# Reshaping a minibinder against a Sel1 repeat protein

The surface this binder covers is a stretch of helices on a Sel1 repeat family protein from Polychytrium aggregatum, where hydrophobic and aromatic side chains lie among polar and charged ones. The 80-residue minibinder meets it with its second and third helices.

Target sequence: MAQFHLAECYRNGLGVDQDHAKAVELYRSLADRGIPQAQVALGRCYESGEGVEQDYNTTIEWYSKAADQGSED

Starting binder: MREEVERLVRRVLREVREFRRLPRPSALANEIVDHIERVLEKVAEEFEKSDSEEAARRAKSLLKQLLRILRRLRRRAERQ

Backbone model:
């Protein structure tokens, strides 16, 4: 998934200047589409306050959604 | 409320340990559990700094949500 890889590049500064806000923007787009890896990554951004204001409630909501996606029920 | 928070912390830690005893959990589930453990540590640390009824209520709410996620992940892993 190219968009997820690009977000990882922005988060880590790989091949581009590090830009946590851009990484969050890309992660959010994917997370809203139900991509579990992006939901976890977005939750991590909220946990650490990278590119967004730190918020444990939002962190937990995204982790919960990712956990639900892995069930394949 | 301090005792209640401490009990919840211990319950979350136990669920993390029980999850990690399962064979072959998915990489995503392992990643989620690692993050949950990190959130647990931060929530407990913040509660100890403040130790107010408001802080206790916040900690309890977050810890209960962490428990729910961990139990769901464990139930899924046990079905595999």
């Amino acid at each position: 998934m190219a968009q997820f890889h690009l977000a990882e590049c922005y988060r880590n500064g790989l091949g581009v200047d590090q830009d946590h806000a851009k990484a969050v923007e890309l992660y959010r787009s994917l997370a809203d589409r139900g991509i579990p890896q992006a939901q976890v990554a977005l939750g991590r951004c909220y946990e650490s306050g990278e590119g967004v204001e730190q918020d444990y409630n939002t962190t937990i909501e995204w982790y919960s959604k990712a956990a639900d996606q892995g069930s394949e029920d | 409320m301090r005792e209640e928070v401490e009990r919840l912390v211990r319950r979350v830690l136990r669920e993390v340990r029980e999850f990690r005893r399962l064979p072959r959990p998915s990489a995503l589930a392992n990643e989620i559990v690692d993050h949950i453990e990190r959130v647990l540590e931060k929530v407990a640390e913040e509660f100890e700094k403040s130790d107010s009824e408001e802080a206790a209520r916040r900690a309890k709410s977050l810890l209960k949500q962490l428990l729910r996620i961990l139990r769901r992940l464990r139930r899924r892993a046990e079905r595999q």

All structures and binding outcomes here come from computation, and none has been measured in an experiment.

Each design is made from the best one so far, called the reference, and compared with it. Mutations carry forward only when a design becomes the new reference. Target residues are marked as such, and all others belong to the binder.

## Design 1: L28M, I32F, K42M

What happens when helix 2 takes on two methionines and a phenylalanine?

Prediction: Affinity decreases sharply, and no reliable binding pose emerges. In the reference, L28 rests on target P36 and V40, I32 on target V40, A66 and A67, and K42 on target Y56. Phenylalanine may be too bulky for the space at 32, although the three mutations cannot be separated.

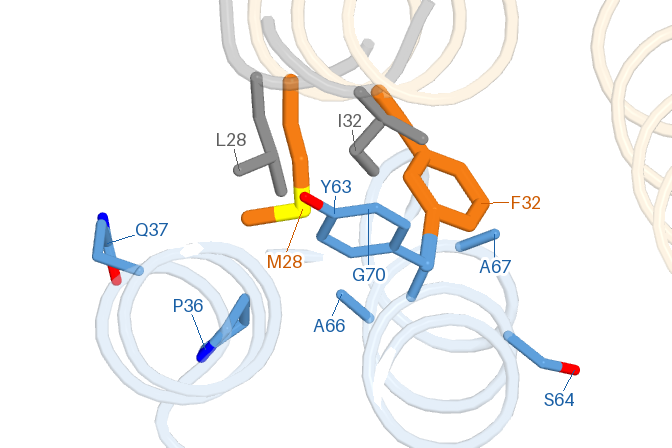
I32F and L28M near target P36, A66 and A67, with old side chains gray, new ones orange and target residues blue. In every panel, a dashed line is a polar contact in that particular model; the text goes by what most predictions agree on, which may be fewer bonds.

## Design 2: E31M, K42R, R76A

How does the binder respond to changing three charged residues, two on helix 2 and one on helix 3?

Prediction: Affinity is essentially unchanged. M31 still touches target V40 but gives up the salt bridge to target R44. A76 trades a hydrogen bond to the target A67 backbone for packing on target S71. R42 gains a salt bridge and a backbone hydrogen bond with target E47, while R38 loses its own bridge there. Gains and losses may cancel.

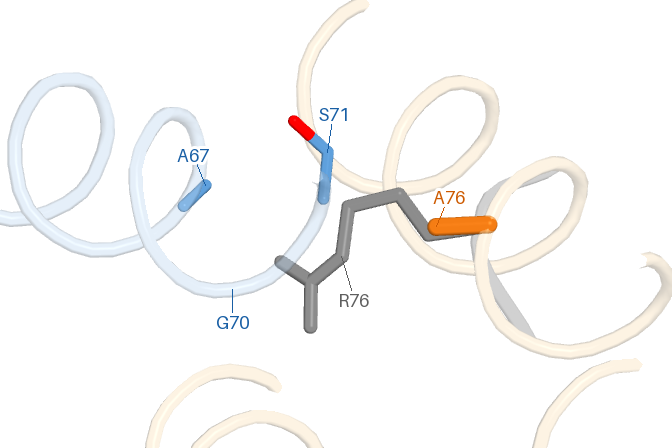
R76A beside target A67, G70 and S71.

## Design 3: E46D, I69R

What follows from a shorter acid on helix 2 and an arginine on helix 3?

Prediction: The pair is computed to be unfavorable, and the binder's placement becomes uncertain. E46 had hydrogen-bonded to target Y56, and I69 had packed on target S64. Aspartate may fall short of the tyrosine, or the long, charged arginine may fit poorly between the helices.

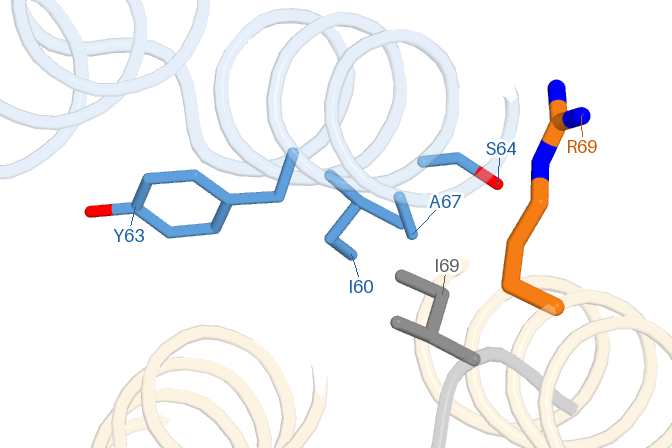
I69R with target I60, Y63, S64 and A67.

## Design 4: I32E, I69Q

What if an isoleucine on each binding helix becomes polar?

Prediction: A large decrease in affinity follows, with no dependable pose. These isoleucines covered target V40, A66, A67 and S64. Burying a polar group costs it its water, and this largely nonpolar patch probably offers little in return.

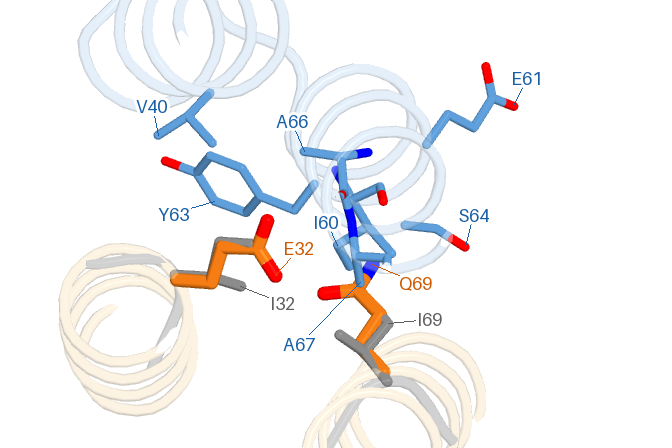
I32E and I69Q, overlaid on the reference pose, near target V40, S64, A66 and A67.

## Design 5: E31P, R68H

What do proline in helix 2 and histidine in helix 3 do together?

Prediction: Affinity decreases, and the complex cannot be placed with confidence. R68 only grazed target S64, whereas E31 contacted target V40 and R44. Since methionine was tolerated at 31, the likelier problem is proline itself, which lacks the backbone NH that a helix uses for hydrogen bonding.

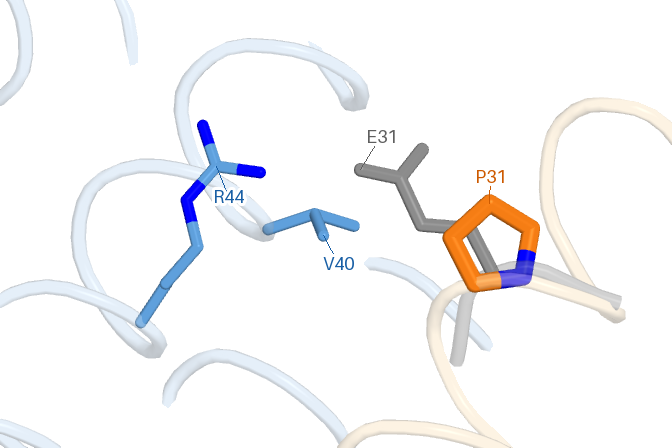
E31P opposite target V40 and R44.

## Design 6: L28F, L62D, I69L

How does an aromatic residue on helix 2 combine with an acid and a leucine on helix 3?

Prediction: The combination is computed to be roughly neutral. F28 keeps target P36 and V40 and also reaches target A66 and G70, while L69 adds target Y63. However, D62 only brushes target Y56, N57 and I60, where leucine had packed, and I32 loses target V40 and A66. New packing may offset what is lost.

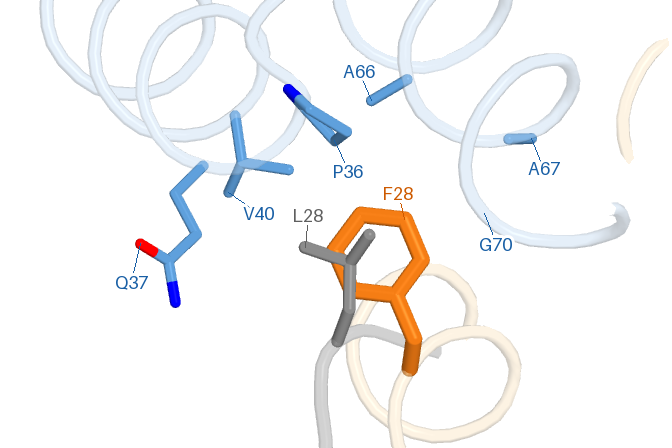
L28F among target P36, V40, A66 and G70.

## Design 7: R68Y, L73K, R76V

What comes of three mutations along the later turns of helix 3?

Prediction: They are computed to be strongly unfavorable, leaving no trustworthy pose. L73 had lain against target A67, whose backbone accepted a hydrogen bond from R76. Alanine was already tolerated at 76, so a charge at 73 is a plausible cause, though valine's weak helix preference or the new tyrosine could contribute.

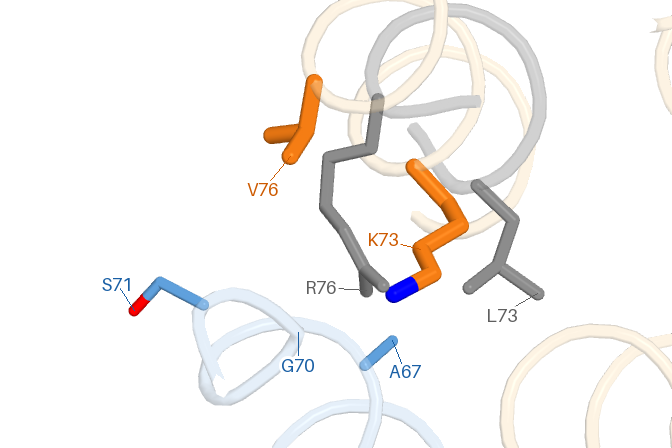
R76V and L73K near target A67, G70 and S71.

## Design 8: H35T, R38Y, L62I

Where do threonine and tyrosine on helix 2, with isoleucine on helix 3, take the binder?

Prediction: Affinity decreases greatly, and no clear binding arrangement is found. In the reference, H35 packs on target R44 and Y63, R38 pairs with target E47, and L62 covers target Y56, N57 and I60. Threonine and isoleucine both branch close to the backbone, which could disturb the fit, but the cause remains unresolved.

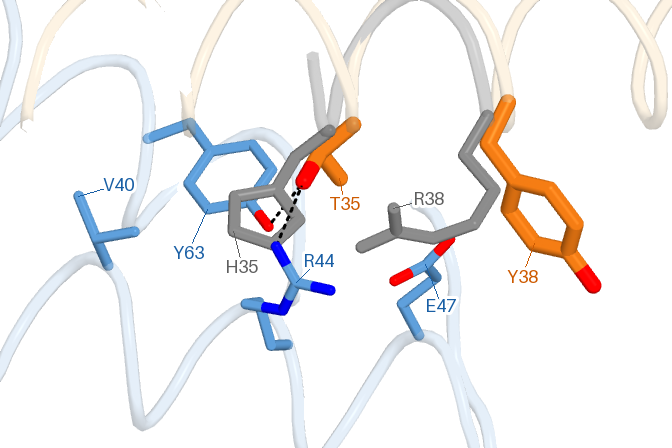
H35T and R38Y facing target R44, E47 and Y63.

## Design 9: V43I, I69V, R76Q

What results from exchanging valine and isoleucine across the helices and placing glutamine at 76?

Prediction: Affinity increases, and this design becomes the reference with all three mutations. V69 still packs on target S64, and Q76 keeps the hydrogen bond to the target A67 backbone. I43 touches target Y56 only lightly, while Q65 gains a hydrogen bond to target N57. Smaller side chains may let helix 3 settle better, but the contacts do not clearly explain the gain.

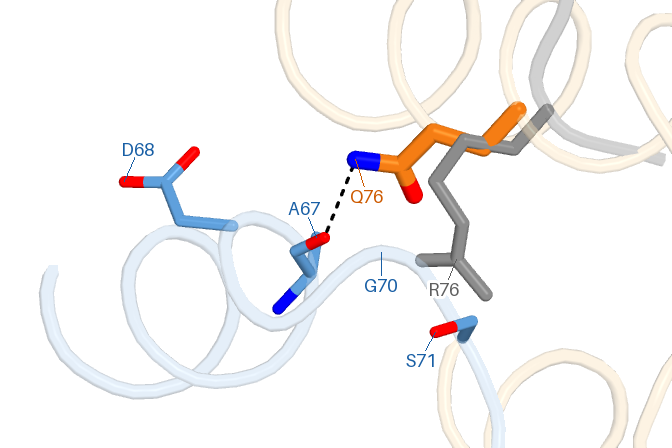
R76Q beside target A67, D68, G70 and S71.

## Design 10: I32L, K42D, E46R

How does helix 2 take a leucine and two charge reversals?

Prediction: Affinity stays about level. L32 preserves the packing on target V40, A66 and A67 and adds target Y63. D42 loses the salt bridge that K42 makes with target E47 in the current reference, but hydrogen-bonds to target Y56. It may thereby stand in for E46, whose replacement hardly reaches that tyrosine.

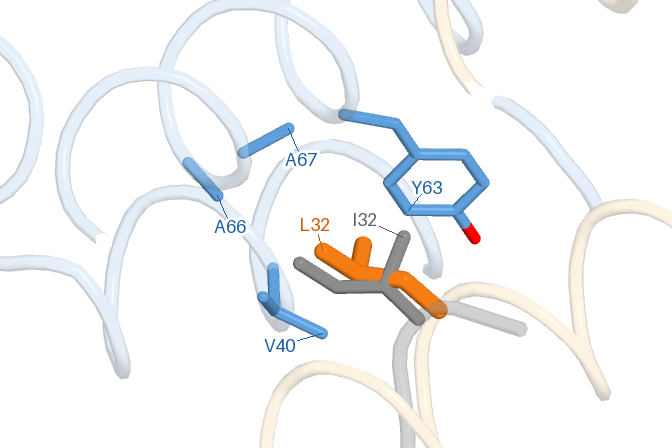
I32L among target V40, Y63, A66 and A67.

## Design 11: V39P, Q65S

What is the effect of proline at 39 on helix 2 and serine at 65 on helix 3?

Prediction: Affinity decreases steeply. P39 retains valine's contacts with target E47 and Y56, but proline probably strains the helix, and nearby K42 loses its salt bridge. The short S65 gives up the hydrogen bond to target N57 and most of the contact with target I60. Either mutation could be responsible.

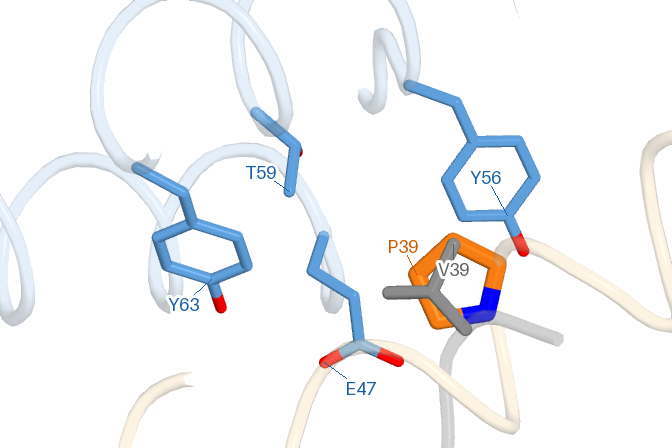
V39P against target E47, Y56 and Y63.

## Design 12: L62N, V69A, Q80L

How do asparagine and alanine in helix 3 fare alongside a terminal leucine?

Prediction: The set is computed to be highly unfavorable. N62 makes only glancing contact with target Y56, N57 and I60, and Q65 loses its hydrogen bond. A69 still meets target S64, while residue 80 has no lasting contact before or after. Design 6 tolerated a polar residue at 62 with larger hydrophobic residues at 28 and 69, so thinning 62 and 69 together may be the problem.

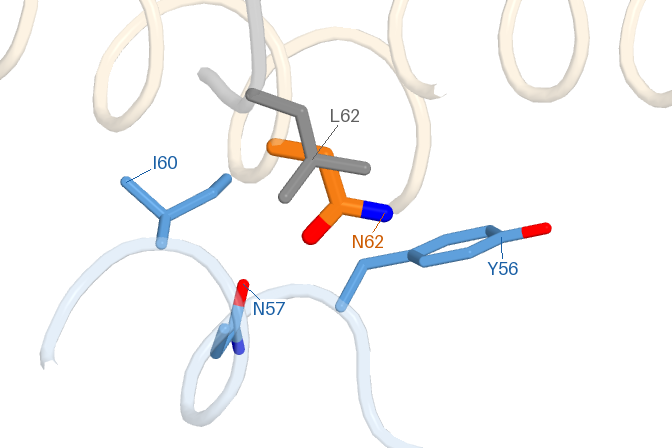
L62N facing target Y56, N57 and I60.

## Design 13: K42M, E46I, L62R

What if two charges on helix 2 turn hydrophobic while a leucine on helix 3 turns charged?

Prediction: Affinity decreases. M42 and I46 both pack on target Y56, but the salt bridge to target E47 and the hydrogen bond to the tyrosine disappear. R62 keeps contact with target Y56 and I60 and bonds to target N57, as Q65 ceases to. Packing alone may not replace the polar contacts around the tyrosine.

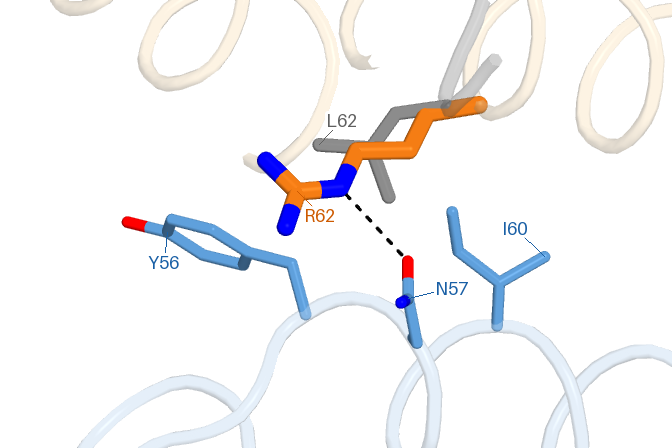
R62, introduced by L62R, with target Y56, N57 and I60.

## Design 14: R38H, R79A

What happens on replacing one arginine in each binding helix?

Prediction: There is little change in affinity. H38 hydrogen-bonds to target E47 in place of arginine's salt bridge, and K42 also loses its bridge to that residue. Position 79 has no persistent target contact either way. Ion pairs with target E47 appear dispensable here, perhaps because water competes for them.

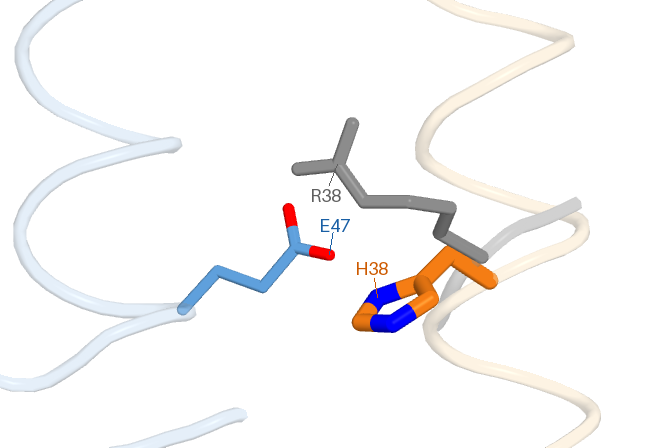
R38H next to target E47.

## Design 15: K42Y, V69Q, R72L

How do tyrosine on helix 2 and glutamine and leucine on helix 3 play out?

Prediction: A major decrease in affinity comes with no credible pose. The mutations remove the charges that paired K42 with target E47 and R72 with target D68, along with the valine on target S64. Glutamine at 69 also featured in design 4, which suggests, without isolating it, that this position prefers a nonpolar side chain.

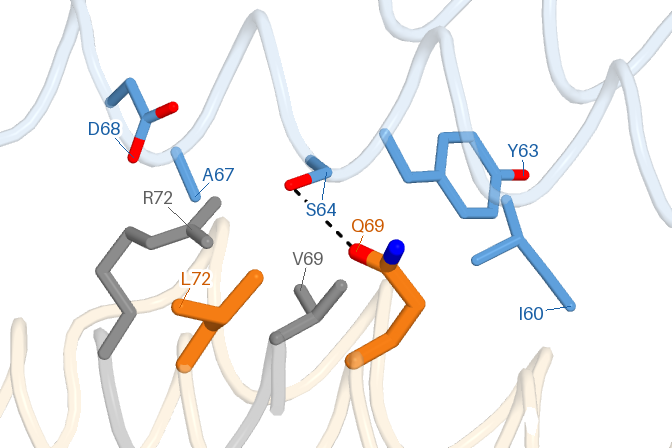
V69Q and R72L near target Y63, S64 and D68.

## Design 16: L28V, R38Q, Q80K

What do valine and glutamine on helix 2 bring, together with a terminal lysine?

Prediction: Affinity holds roughly steady. V28 packs on target P36 as leucine did, Q38 scarcely contacts target E47, and K80 forms no stable contact. Position 28 seems to accept hydrophobic residues of different sizes, and the salt bridge from 38 again looks optional.

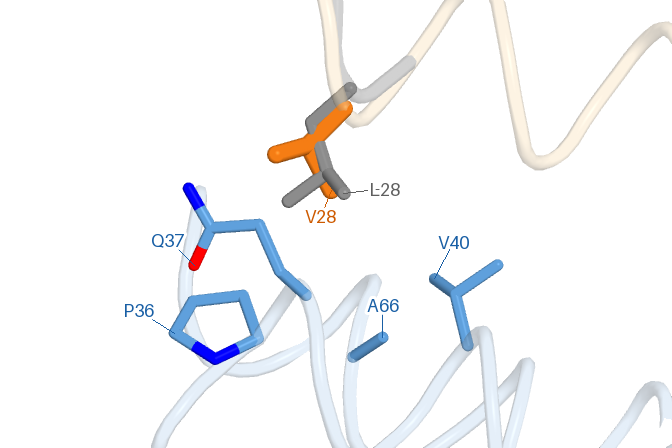
L28V near target P36, Q37 and V40.

## Design 17: E31D, Q65R, V69I

What follows from shortening a side chain on helix 2 and enlarging two on helix 3?

Prediction: The net effect is computed to be about neutral. D31 loses the salt bridge to target R44 and most contact with target V40. R65 bonds to both the side chain and backbone of target N57 while still covering target I60, and I69 adds packing on target Y63. Helix 3 may make up what helix 2 surrenders.

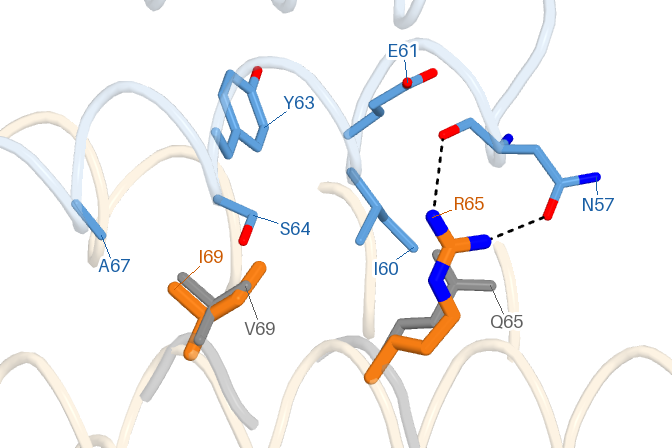
V69I and Q65R along target N57, I60, Y63 and S64.

## Design 18: E31L, H35A

How does the binder fare with leucine and alanine on neighboring turns of helix 2?

Prediction: This pair is computed to be favorable, and both mutations enter the new reference. L31 packs on target V40 without the salt bridge to target R44. A35 keeps target Y63 but no longer touches target R44, and I32 loses target V40. Leucine suits a nonpolar neighbor, and both new residues favor helices. Alanine may also relieve crowding in a way that the branched threonine of design 8 could not.

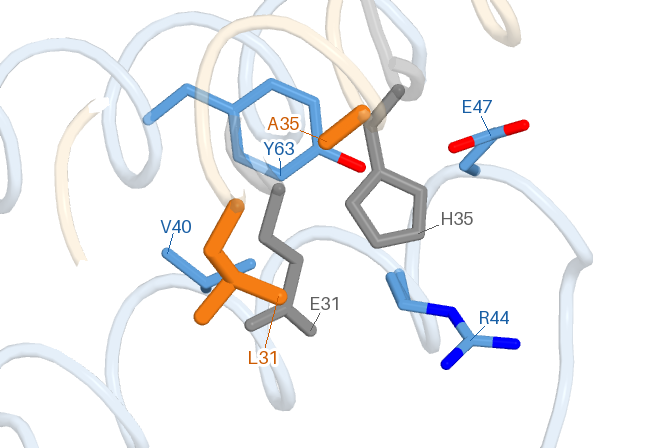
H35A and E31L opposite target V40, R44 and Y63.

## Design 19: L13R, R38H, K42R

What does arginine on helix 1 do in company with histidine and arginine on helix 2?

Prediction: Affinity increases, making this the reference. In the preceding reference, R38 paired with target E47 but also lay near the like charge of target R44. H38 avoids that repulsion and hydrogen-bonds to target E47. R42 exchanges lysine's salt bridge and its bond to target S48 for a hydrogen bond to the target E47 backbone, and V39 gains target Y63.

R13 makes no sustained target contact. R38H and K42R each appeared earlier in neutral designs, so the gain may depend on their combination, on the new background or on an indirect effect of L13R.

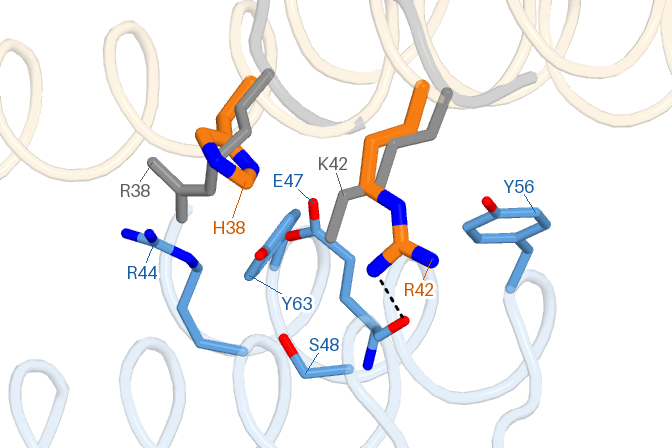
K42R and R38H around target R44, E47, S48 and Y56.

## The resulting binder

Design 19 is the best overall, with a confidently modelled interface and a large increase in predicted affinity over the start. It carries L13R, E31L, H35A, R38H, K42R, V43I, I69V and R76Q.

Final binder: MREEVERLVRRVRREVREFRRLPRPSALANLIVDAIEHVLERIAEEFEKSDSEEAARRAKSLLKQLLRVLRRLRRQAERQ

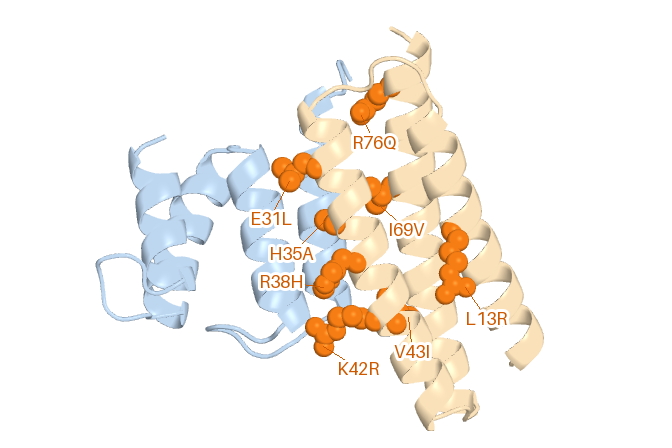
The final complex, with the target pale blue, the binder pale orange and side chains that differ from the start as orange spheres.

## What this target wants from a binder

The predictions favor a nonpolar center, though every lesson comes from mutations made in groups. On helix 2, that means hydrophobic residues at 28 and 31 over target P36 and V40, isoleucine or leucine at 32 over target A66 and A67, and a small alanine at 35 against target Y63. V39 and I43 continue the packing onto target Y56. On helix 3, L62 and L66 cover target I60, and L73 meets target A67. Position 69 does well with a medium-sized aliphatic residue against target S64.

Around that center, the favored design places polar side chains: H38 and R42 at target E47, E46 at target Y56, Q65 at target N57, R72 at target D68 and Q76 at the target A67 backbone. Salt bridges to target R44 and E47 appear expendable.

The predictions argue against proline within helix 2, an aromatic or acidic residue at 32, polar or charged residues at 69 and 73, and shrinking 62 and 69 together. They also discourage making both 42 and 46 hydrophobic, or leaving a positive charge close to target R44.